A lysine on one strand of the target, a ribosomal protein eL8/eL30/eS12/Gadd45 domain-containing protein, offered the starting nanobody three things at once: a charge, a long aliphatic stem and an exposed backbone. The binder's CDR3 used all three, while its CDR2 lay against the end of a nearby helix.

Target: MTEDLRNALEEKKVILGSKRTLKYLKLGNVKKVIISSNAPESVKKDVEHYTKLTGIELETFDGTSKQLGIFCGKPFSISALAVVSK

Starting nanobody: QVQLQESGGGLVQAGSSLRLACAATGSIFRFYSLGWYRQAPGKQRGMVAIINRDGETNYADSVKGRFTISRDNAKNTVYLQMNSLKPEDTATYYCHATERRRTSRSSYADYYWGQGTQVTVSS

Predicted starting complex, target first:
Amino acid sequence: MTEDLRNALEEKKVILGSKRTLKYLKLGNVKKVIISSNAPESVKKDVEHYTKLTGIELETFDGTSKQLGIFCGKPFSISALAVVSK
Amino acid sequence: QVQLQESGGGLVQAGSSLRLACAATGSIFRFYSLGWYRQAPGKQRGMVAIINRDGETNYADSVKGRFTISRDNAKNTVYLQMNSLKPEDTATYYCHATERRRTSRSSYADYYWGQGTQVTVSS
């Protein structure tokens, strides 16, 4: 997971944020979704629902939203992100 | 390598019904999540209906109660029954499939698009 996500980030194939993740899931262009271990319950439920419907892999990052933000090189917390095709 | 072929589009009057079909190649069709999307001129492609491998469905608000998605795994085919058609439903309709990789839980899903079929609804 960690190396796969790092590669996707370097290739600019990552959509950050829970709202954007859900939007892209509905557009049909998502390969995987990653959520933080402390994602808000509403975000977790919505992402689980749509990833099950669309057949998209859902993985939990071993860390908080703040740690996921740091992993992505961002100064803000990230509860959910989507990996898109390239 | 998945190939999707839509059929059933056409020109119809408002209030009419149409049934779209999308035939898929692939021996593992029953594991796909399938969907119909549409794109009107000048607009972004948007979700119309999705059906997962367990038969759970989701619909765009604009089509709820009028459209029904279904799948026939024996025929490798997904359908969209469109009732009470409106001019606003005029669009190119695309079949969409998402395939999970069978051997890796850290692998990305693959997704596929059909060529599209035109639906035109006149008043």

Numbering is sequential along each chain. Every structure and every verdict on binding here came from prediction, not measurement. Each mutant was built on, and compared with, the best design so far, called the baseline.

## Mutant 1: E56W, A109F

Binder Glu56 in CDR2 formed a salt bridge with target Lys52, and Ala109 in CDR3 paired backbones with target Lys31. With aromatic rings at both positions, the mutant scored below the baseline. It had no reliable pose; the lost charge pair or crowding at the strand could have been responsible.

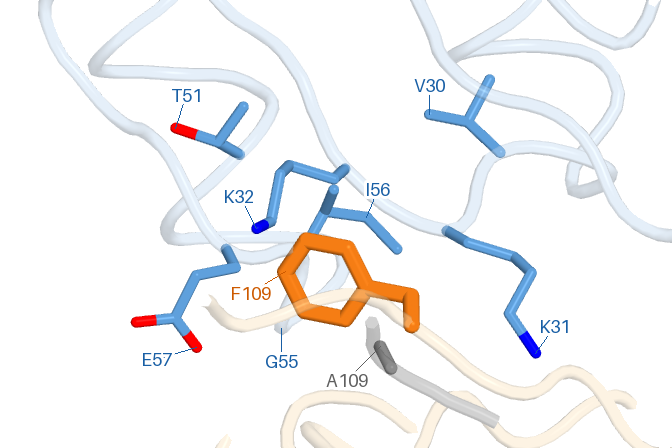
A109F, overlaid on the earlier pose near target Val30, Lys31 and Lys32, with the old side chain gray, the new one orange and target residues blue. Dashes in these pictures mark polar contacts in a single prediction; the discussion ignores those that don't recur across predictions.

## Mutant 2: F29S

Phe29, in the binder's CDR1, had no consistent target contact. Replacing it with serine was predicted to be helpful, and the mutation was kept. Ser29 made no steady contact either, but binder Tyr32 now hydrogen-bonded to the target's Lys52 backbone and packed on Thr54 and Gly55. Binder Ser33 traded its backbone partners, target Leu53 and Gly55, for Thr54. Removing the ring probably let the loop settle differently.

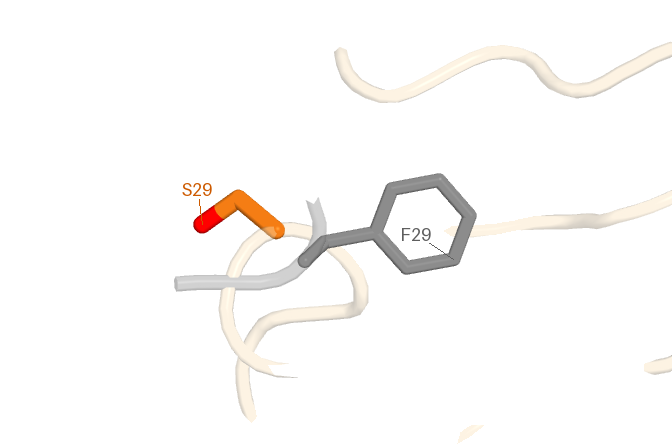
F29S, with no target residue near enough to be drawn.

## Mutant 3: S33V

Binder Ser33 rested against target Thr54 and hydrogen-bonded to its backbone. Valine here was expected to reduce affinity. No dependable pose emerged. Valine lacks the hydroxyl and branches close to the main chain, and either feature might suit this spot poorly.

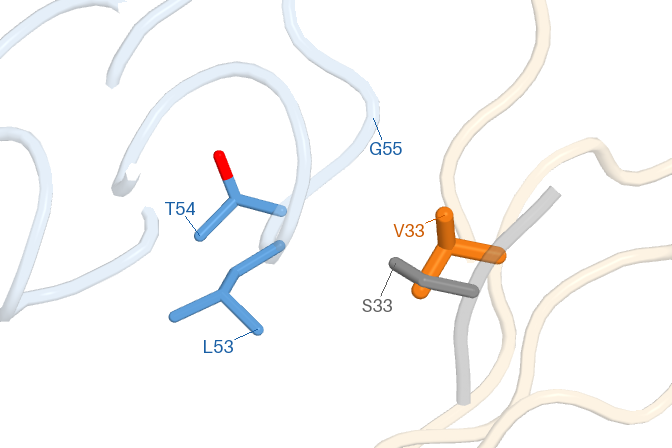
S33V beside target Leu53, Thr54 and Gly55.

## Mutant 4: N52V, Y108F, D110G

Binder Asn52 and Tyr108 hydrogen-bonded to the backbones of target Leu53 and Asp4, respectively, and Asp110 formed a salt bridge with target Lys31. The mutant fell far below the baseline in score. Its placement was uncertain. Three polar groups had gone together, so no single loss could be blamed.

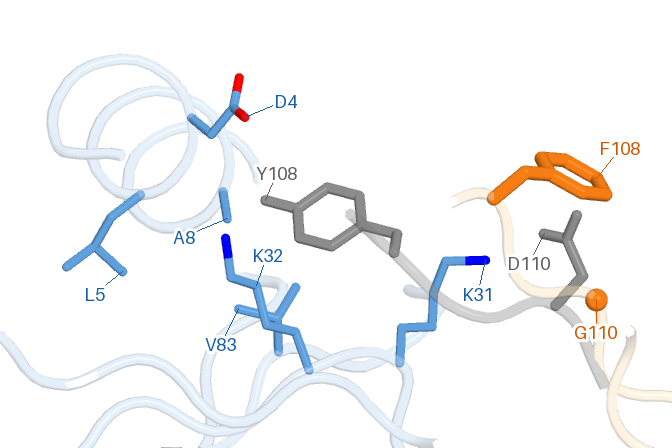
Y108F and D110G, overlaid on the earlier pose near target Asp4, Lys31, Lys32 and Val83.

## Mutant 5: R105S, Y111N

In CDR3, Arg105 only grazed target Asp4, while Tyr111 lay across target Asn29, Val30 and Lys31 and hydrogen-bonded to Ser85. This pair was expected to enhance affinity, and both mutations joined the baseline. Asn111 hydrogen-bonded to the backbones of target Asn29 and Val30, and Ser105 merely brushed Met1. Binder Ser106 and Ser107 gained hydrogen bonds to target Asp4 and Lys32, although His96 left target Gly28. A short amide plausibly suited the exposed loop backbone, but its effect was not isolated.

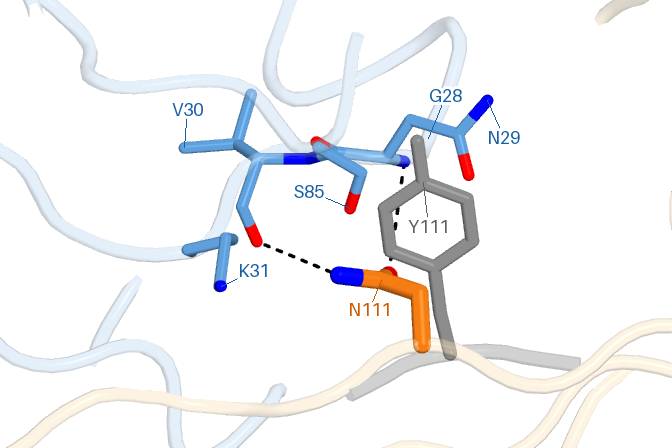
Y111N beside target Asn29, Val30, Lys31 and Ser85.

## Mutant 6: N52R, E56Y, Y108F

Binder Asn52 held the target's Leu53 backbone, Glu56 paired with target Lys52, and Tyr108 packed on target Lys31 and Lys32. The combination was predicted to be harmful. Arg52 reached the target's Lys52 backbone, Tyr56 leaned on Leu53, and Phe108 added contacts with Asp4 and Val83. The extra packing may not have repaid losing a salt bridge and placing a positive charge near a lysine.

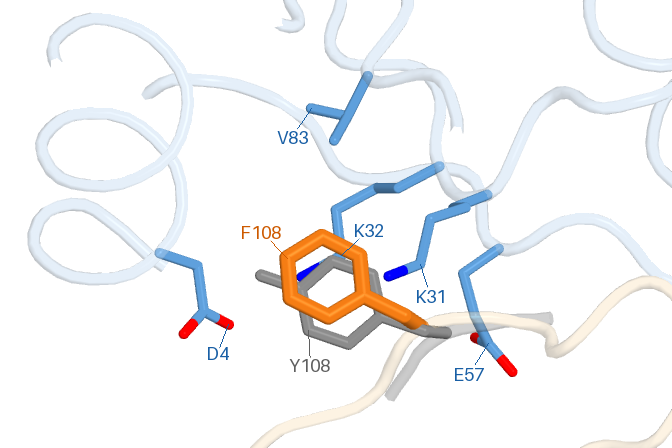
Y108F among target Asp4, Lys31, Lys32 and Val83.

## Mutant 7: T57I, S107Y, Y108W

Binder Thr57 in CDR2 scarcely touched target Leu53. In CDR3, Ser107 bonded through its backbone to target Lys32 and lay against target Glu57, while Tyr108 covered Lys31 and Lys32. The mutant scored above the baseline, and all three mutations were carried forward. Tyr107 kept the serine's contacts, Trp108 packed on Lys31 alone, and Ile57 had no steady partner. Larger rings may have covered the long target side chains better, but the contacts did not explain the gain.

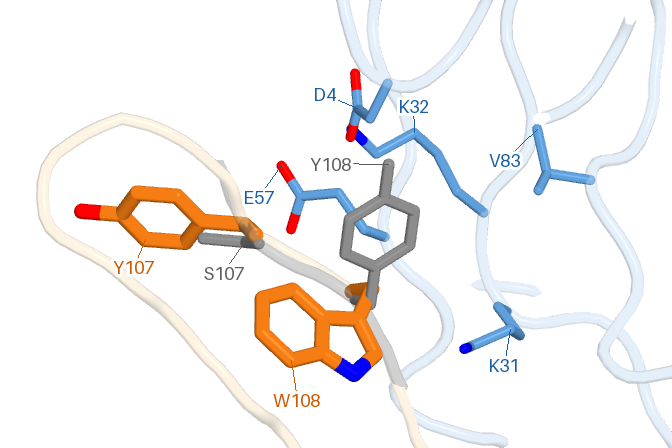
S107Y and Y108W near target Lys31, Lys32 and Glu57.

## Mutant 8: Y32K, R100D, N111D

Binder Tyr32 gripped the target's helix end at Lys52, Thr54 and Gly55, Arg100 brushed Gly55, and Asn111 bonded to the Asn29 and Val30 backbones. These charge changes were expected to reduce affinity sharply. The model could not place the mutant with confidence. Aspartate cannot donate hydrogen bonds as asparagine does, and losing the tyrosine ring may have added to the cost.

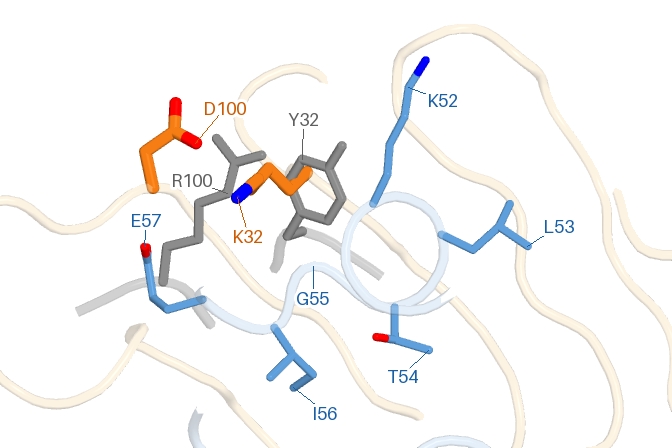
Y32K and R100D by the target stretch from Lys52 to Glu57.

## Mutant 9: T98I, Y107G, W108Y

In CDR3, Thr98 hydrogen-bonded to the target's Thr54 backbone, Tyr107 engaged target Lys32 and Glu57, and Trp108 lay on Lys31. The score came out below the baseline's. Ile98 and Gly107 made only glancing contacts, whereas Tyr108 bonded to the target's Asp4 backbone and packed on Lys31, Lys32 and Val83. The losses at binder positions 98 and 107 probably outweighed those gains.

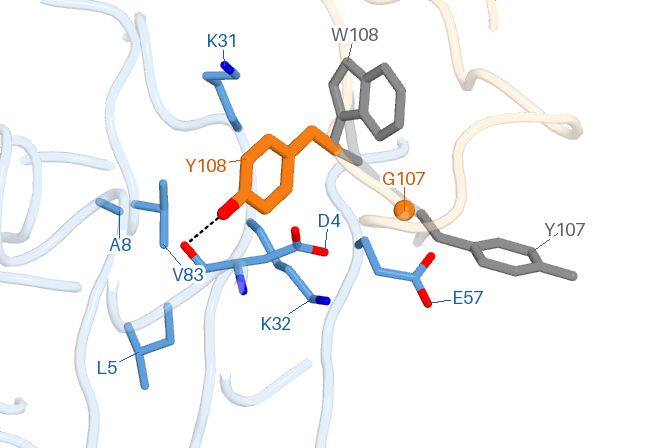
W108Y and Y107G near target Asp4, Lys31, Lys32 and Glu57.

## Mutant 10: S33T

This mutation added one methyl group to binder Ser33, which packed on target Thr54 and bonded to its backbone. It was predicted to be very harmful. Thr33 preserved both contacts, but binder Tyr32 lost its hold on target Lys52 and Thr54, and Ile50 came off Leu53. Since valine had also scored lower, the likely problem was branching, which could displace neighbours even with the hydroxyl retained.

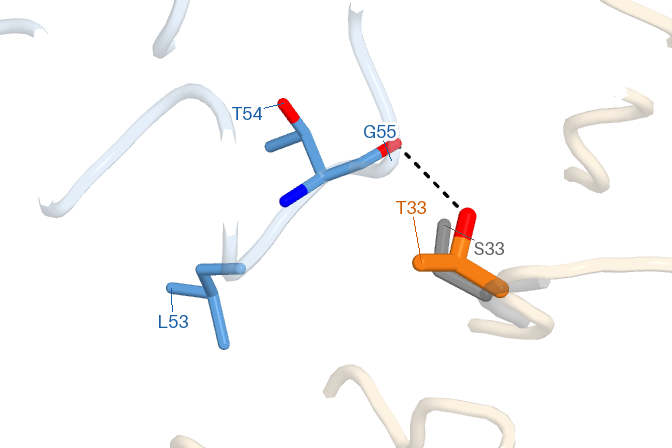
S33T next to target Leu53, Thr54 and Gly55.

## Mutant 11: I50R, E56Q, T98V

Binder Ile50 packed on target Leu53, Glu56 paired with Lys52, and Thr98 bonded to the Thr54 backbone. Changing all three gave a score far below the baseline. Arg50 shifted to target Thr54, Gln56 barely reached Lys52 and Leu53, and Val98 only packed on Gly55. Glutamine and valine kept the old shapes without the charge or hydroxyl, suggesting that shape alone was not enough, though the arginine may also have contributed.

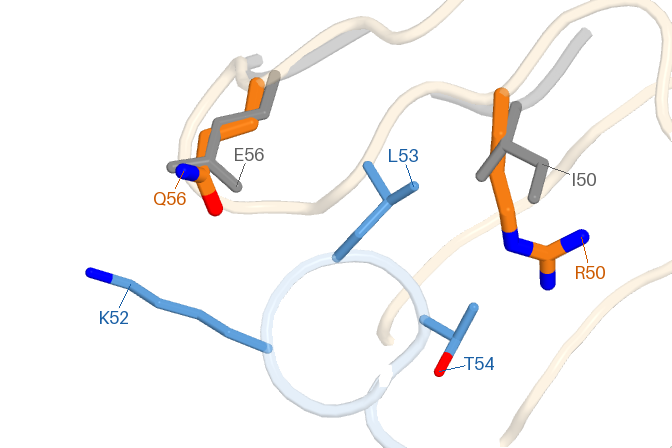
I50R and E56Q facing target Lys52, Leu53 and Thr54.

## Mutant 12: N52D, N111Q

Both binder asparagines bonded to target backbone, Asn52 at Leu53 and Asn111 at Asn29 and Val30. A large drop in affinity was expected from these conservative-looking swaps. No credible pose was found. Aspartate would be a poor partner for the carbonyls at a helix end, and glutamine may have overreached the loop.

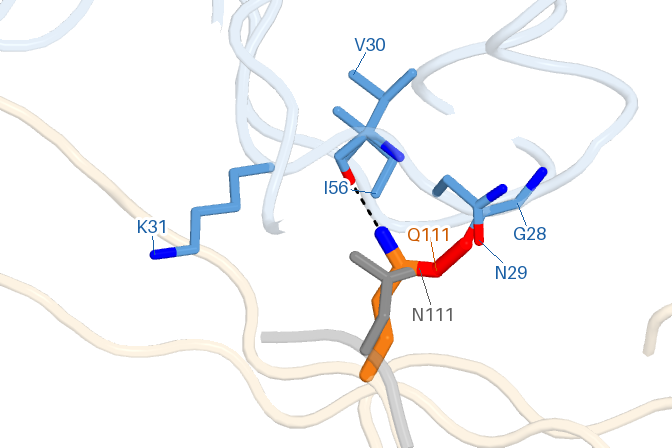
N111Q beside target Gly28, Asn29 and Val30.

## Mutant 13: W108Y, N111H

Binder Trp108 rested on target Lys31, and Asn111 held the backbones of Asn29 and Val30. The two mutations were predicted to be strongly harmful. Tyr108 still packed on Lys31, but His111 bonded to Gly28 and Val30 instead. Binder Ser33, Ser106 and Tyr107 lost their bonds to target Thr54, Asp4 and Lys32, respectively. The bulkier histidine may have shifted the binder, though it was not tested alone.

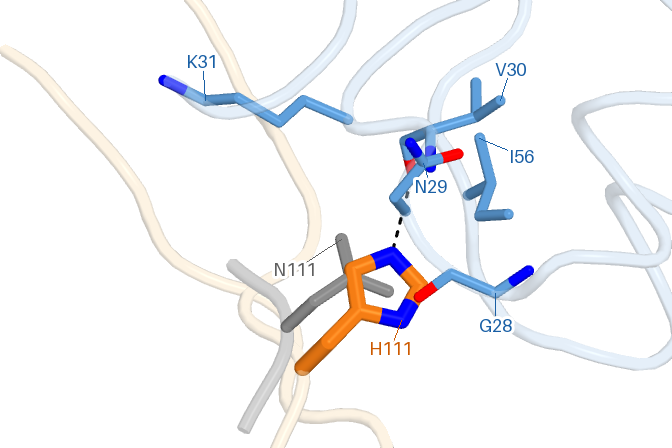
N111H against target Gly28, Asn29 and Val30.

## Mutant 14: S33I, R100P

Binder Ser33 sat against target Thr54, bonded to its backbone, while Arg100 only skimmed Gly55. This mutant scored well below the baseline. Its binding position was unresolved. Isoleucine fitted the pattern of branched residues faring poorly at position 33, and proline could also have distorted CDR3.

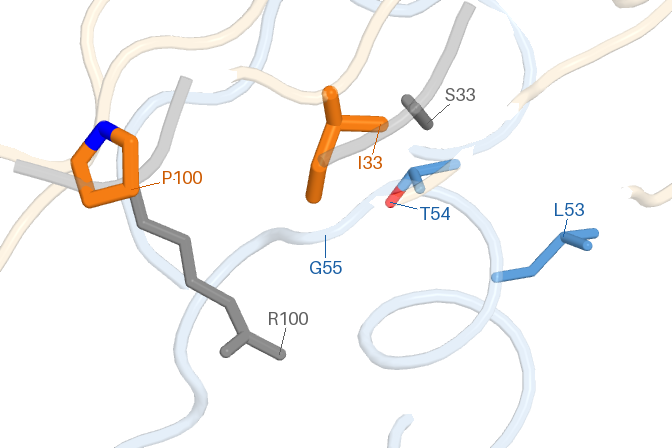
S33I and R100P near target Leu53, Thr54 and Gly55.

## Mutant 15: S33T, N52Q

Binder Ser33 and Asn52 bonded to adjacent target backbone positions, Thr54 and Leu53. Enlarging both was expected to reduce affinity. Thr33 packed on target Gly55 without the hydrogen bond, and Gln52 bonded to the target's Lys52 backbone instead. Binder Tyr32 and Ile50 lost the same contacts as with S33T alone, again suggesting crowding. The penalty was smaller this time, for reasons the contacts left unclear.

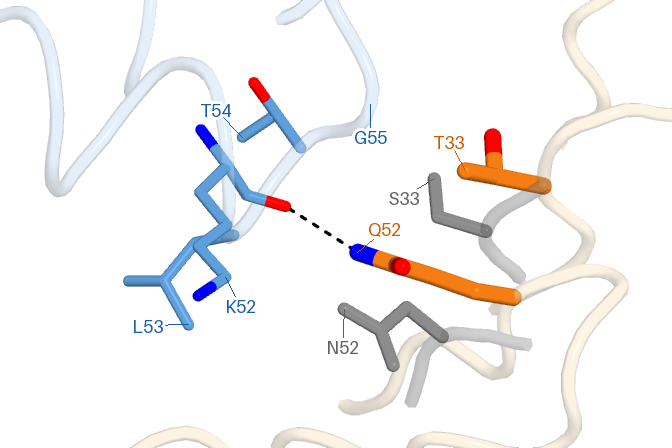
S33T and N52Q along target Lys52, Leu53, Thr54 and Gly55.

## Mutant 16: R100Y, S106W

In CDR3, Arg100 lightly touched target Gly55, and Ser106 hydrogen-bonded to target Asp4. Introducing two aromatic residues was predicted to do considerable harm. Tyr100 gained a hydrogen bond to target Glu57, and Trp106 spread over Met1, Asp4, Leu5 and Lys32. The added contacts did not account for the drop; losing the Asp4 bond or straining the loop might have.

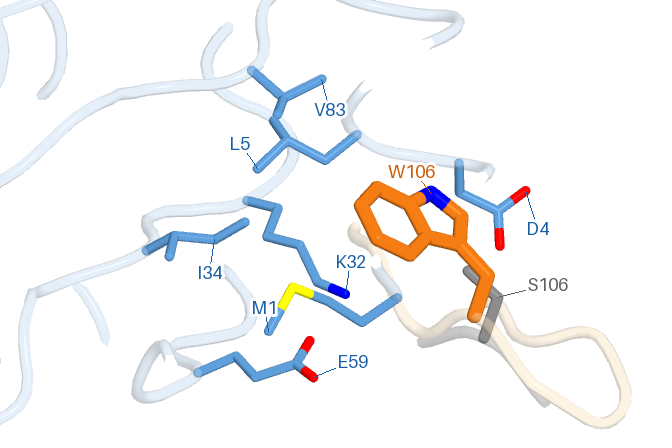
S106W among target Met1, Asp4, Leu5 and Lys32.

## What the predictions favored

The best design was mutant 7, carrying F29S, T57I, R105S, S107Y, Y108W and Y111N. It scored far above the starting nanobody, with a moderately confident predicted interface.

Final nanobody: QVQLQESGGGLVQAGSSLRLACAATGSISRFYSLGWYRQAPGKQRGMVAIINRDGEINYADSVKGRFTISRDNAKNTVYLQMNSLKPEDTATYYCHATERRRTSSSYWADNYWGQGTQVTVSS

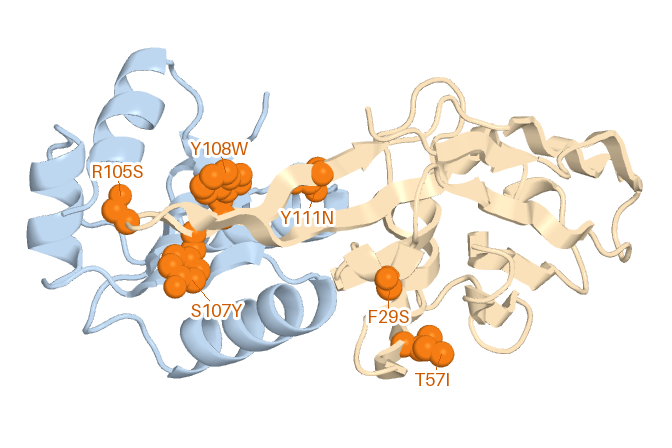
The final complex, with the target pale blue, the binder pale orange and side chains that differ from the start as orange spheres.

The predictions favored closely fitted partners for the target's exposed backbone. At the helix end, target Lys52 to Gly55, these were binder Tyr32, an unbranched Ser33, Asn52 and the hydroxyl-bearing Thr98. Ile50 and Asn58 packed on target Leu53, and acidic Glu56 paired with Lys52. Serine was preferred to phenylalanine at binder position 29, apparently indirectly.

Along the target's loop and strand, the favored binder had Asn111 at Asn29 and Val30, a small Ala109 pairing with the Lys31 backbone, aromatic residues at 107 and 108, and Ser106 bonding to Asp4. Framework Tyr37, Gln44, Arg45 and Trp113 covered target Leu27 to Asn29.

The clearest thing to avoid was branching at binder position 33. Mutants that replaced Asn52, Glu56, Thr98 or Asn111 also always scored lower, although each carried other mutations. Extra bulk did not reliably make up for a lost hydrogen bond or salt bridge in these predictions.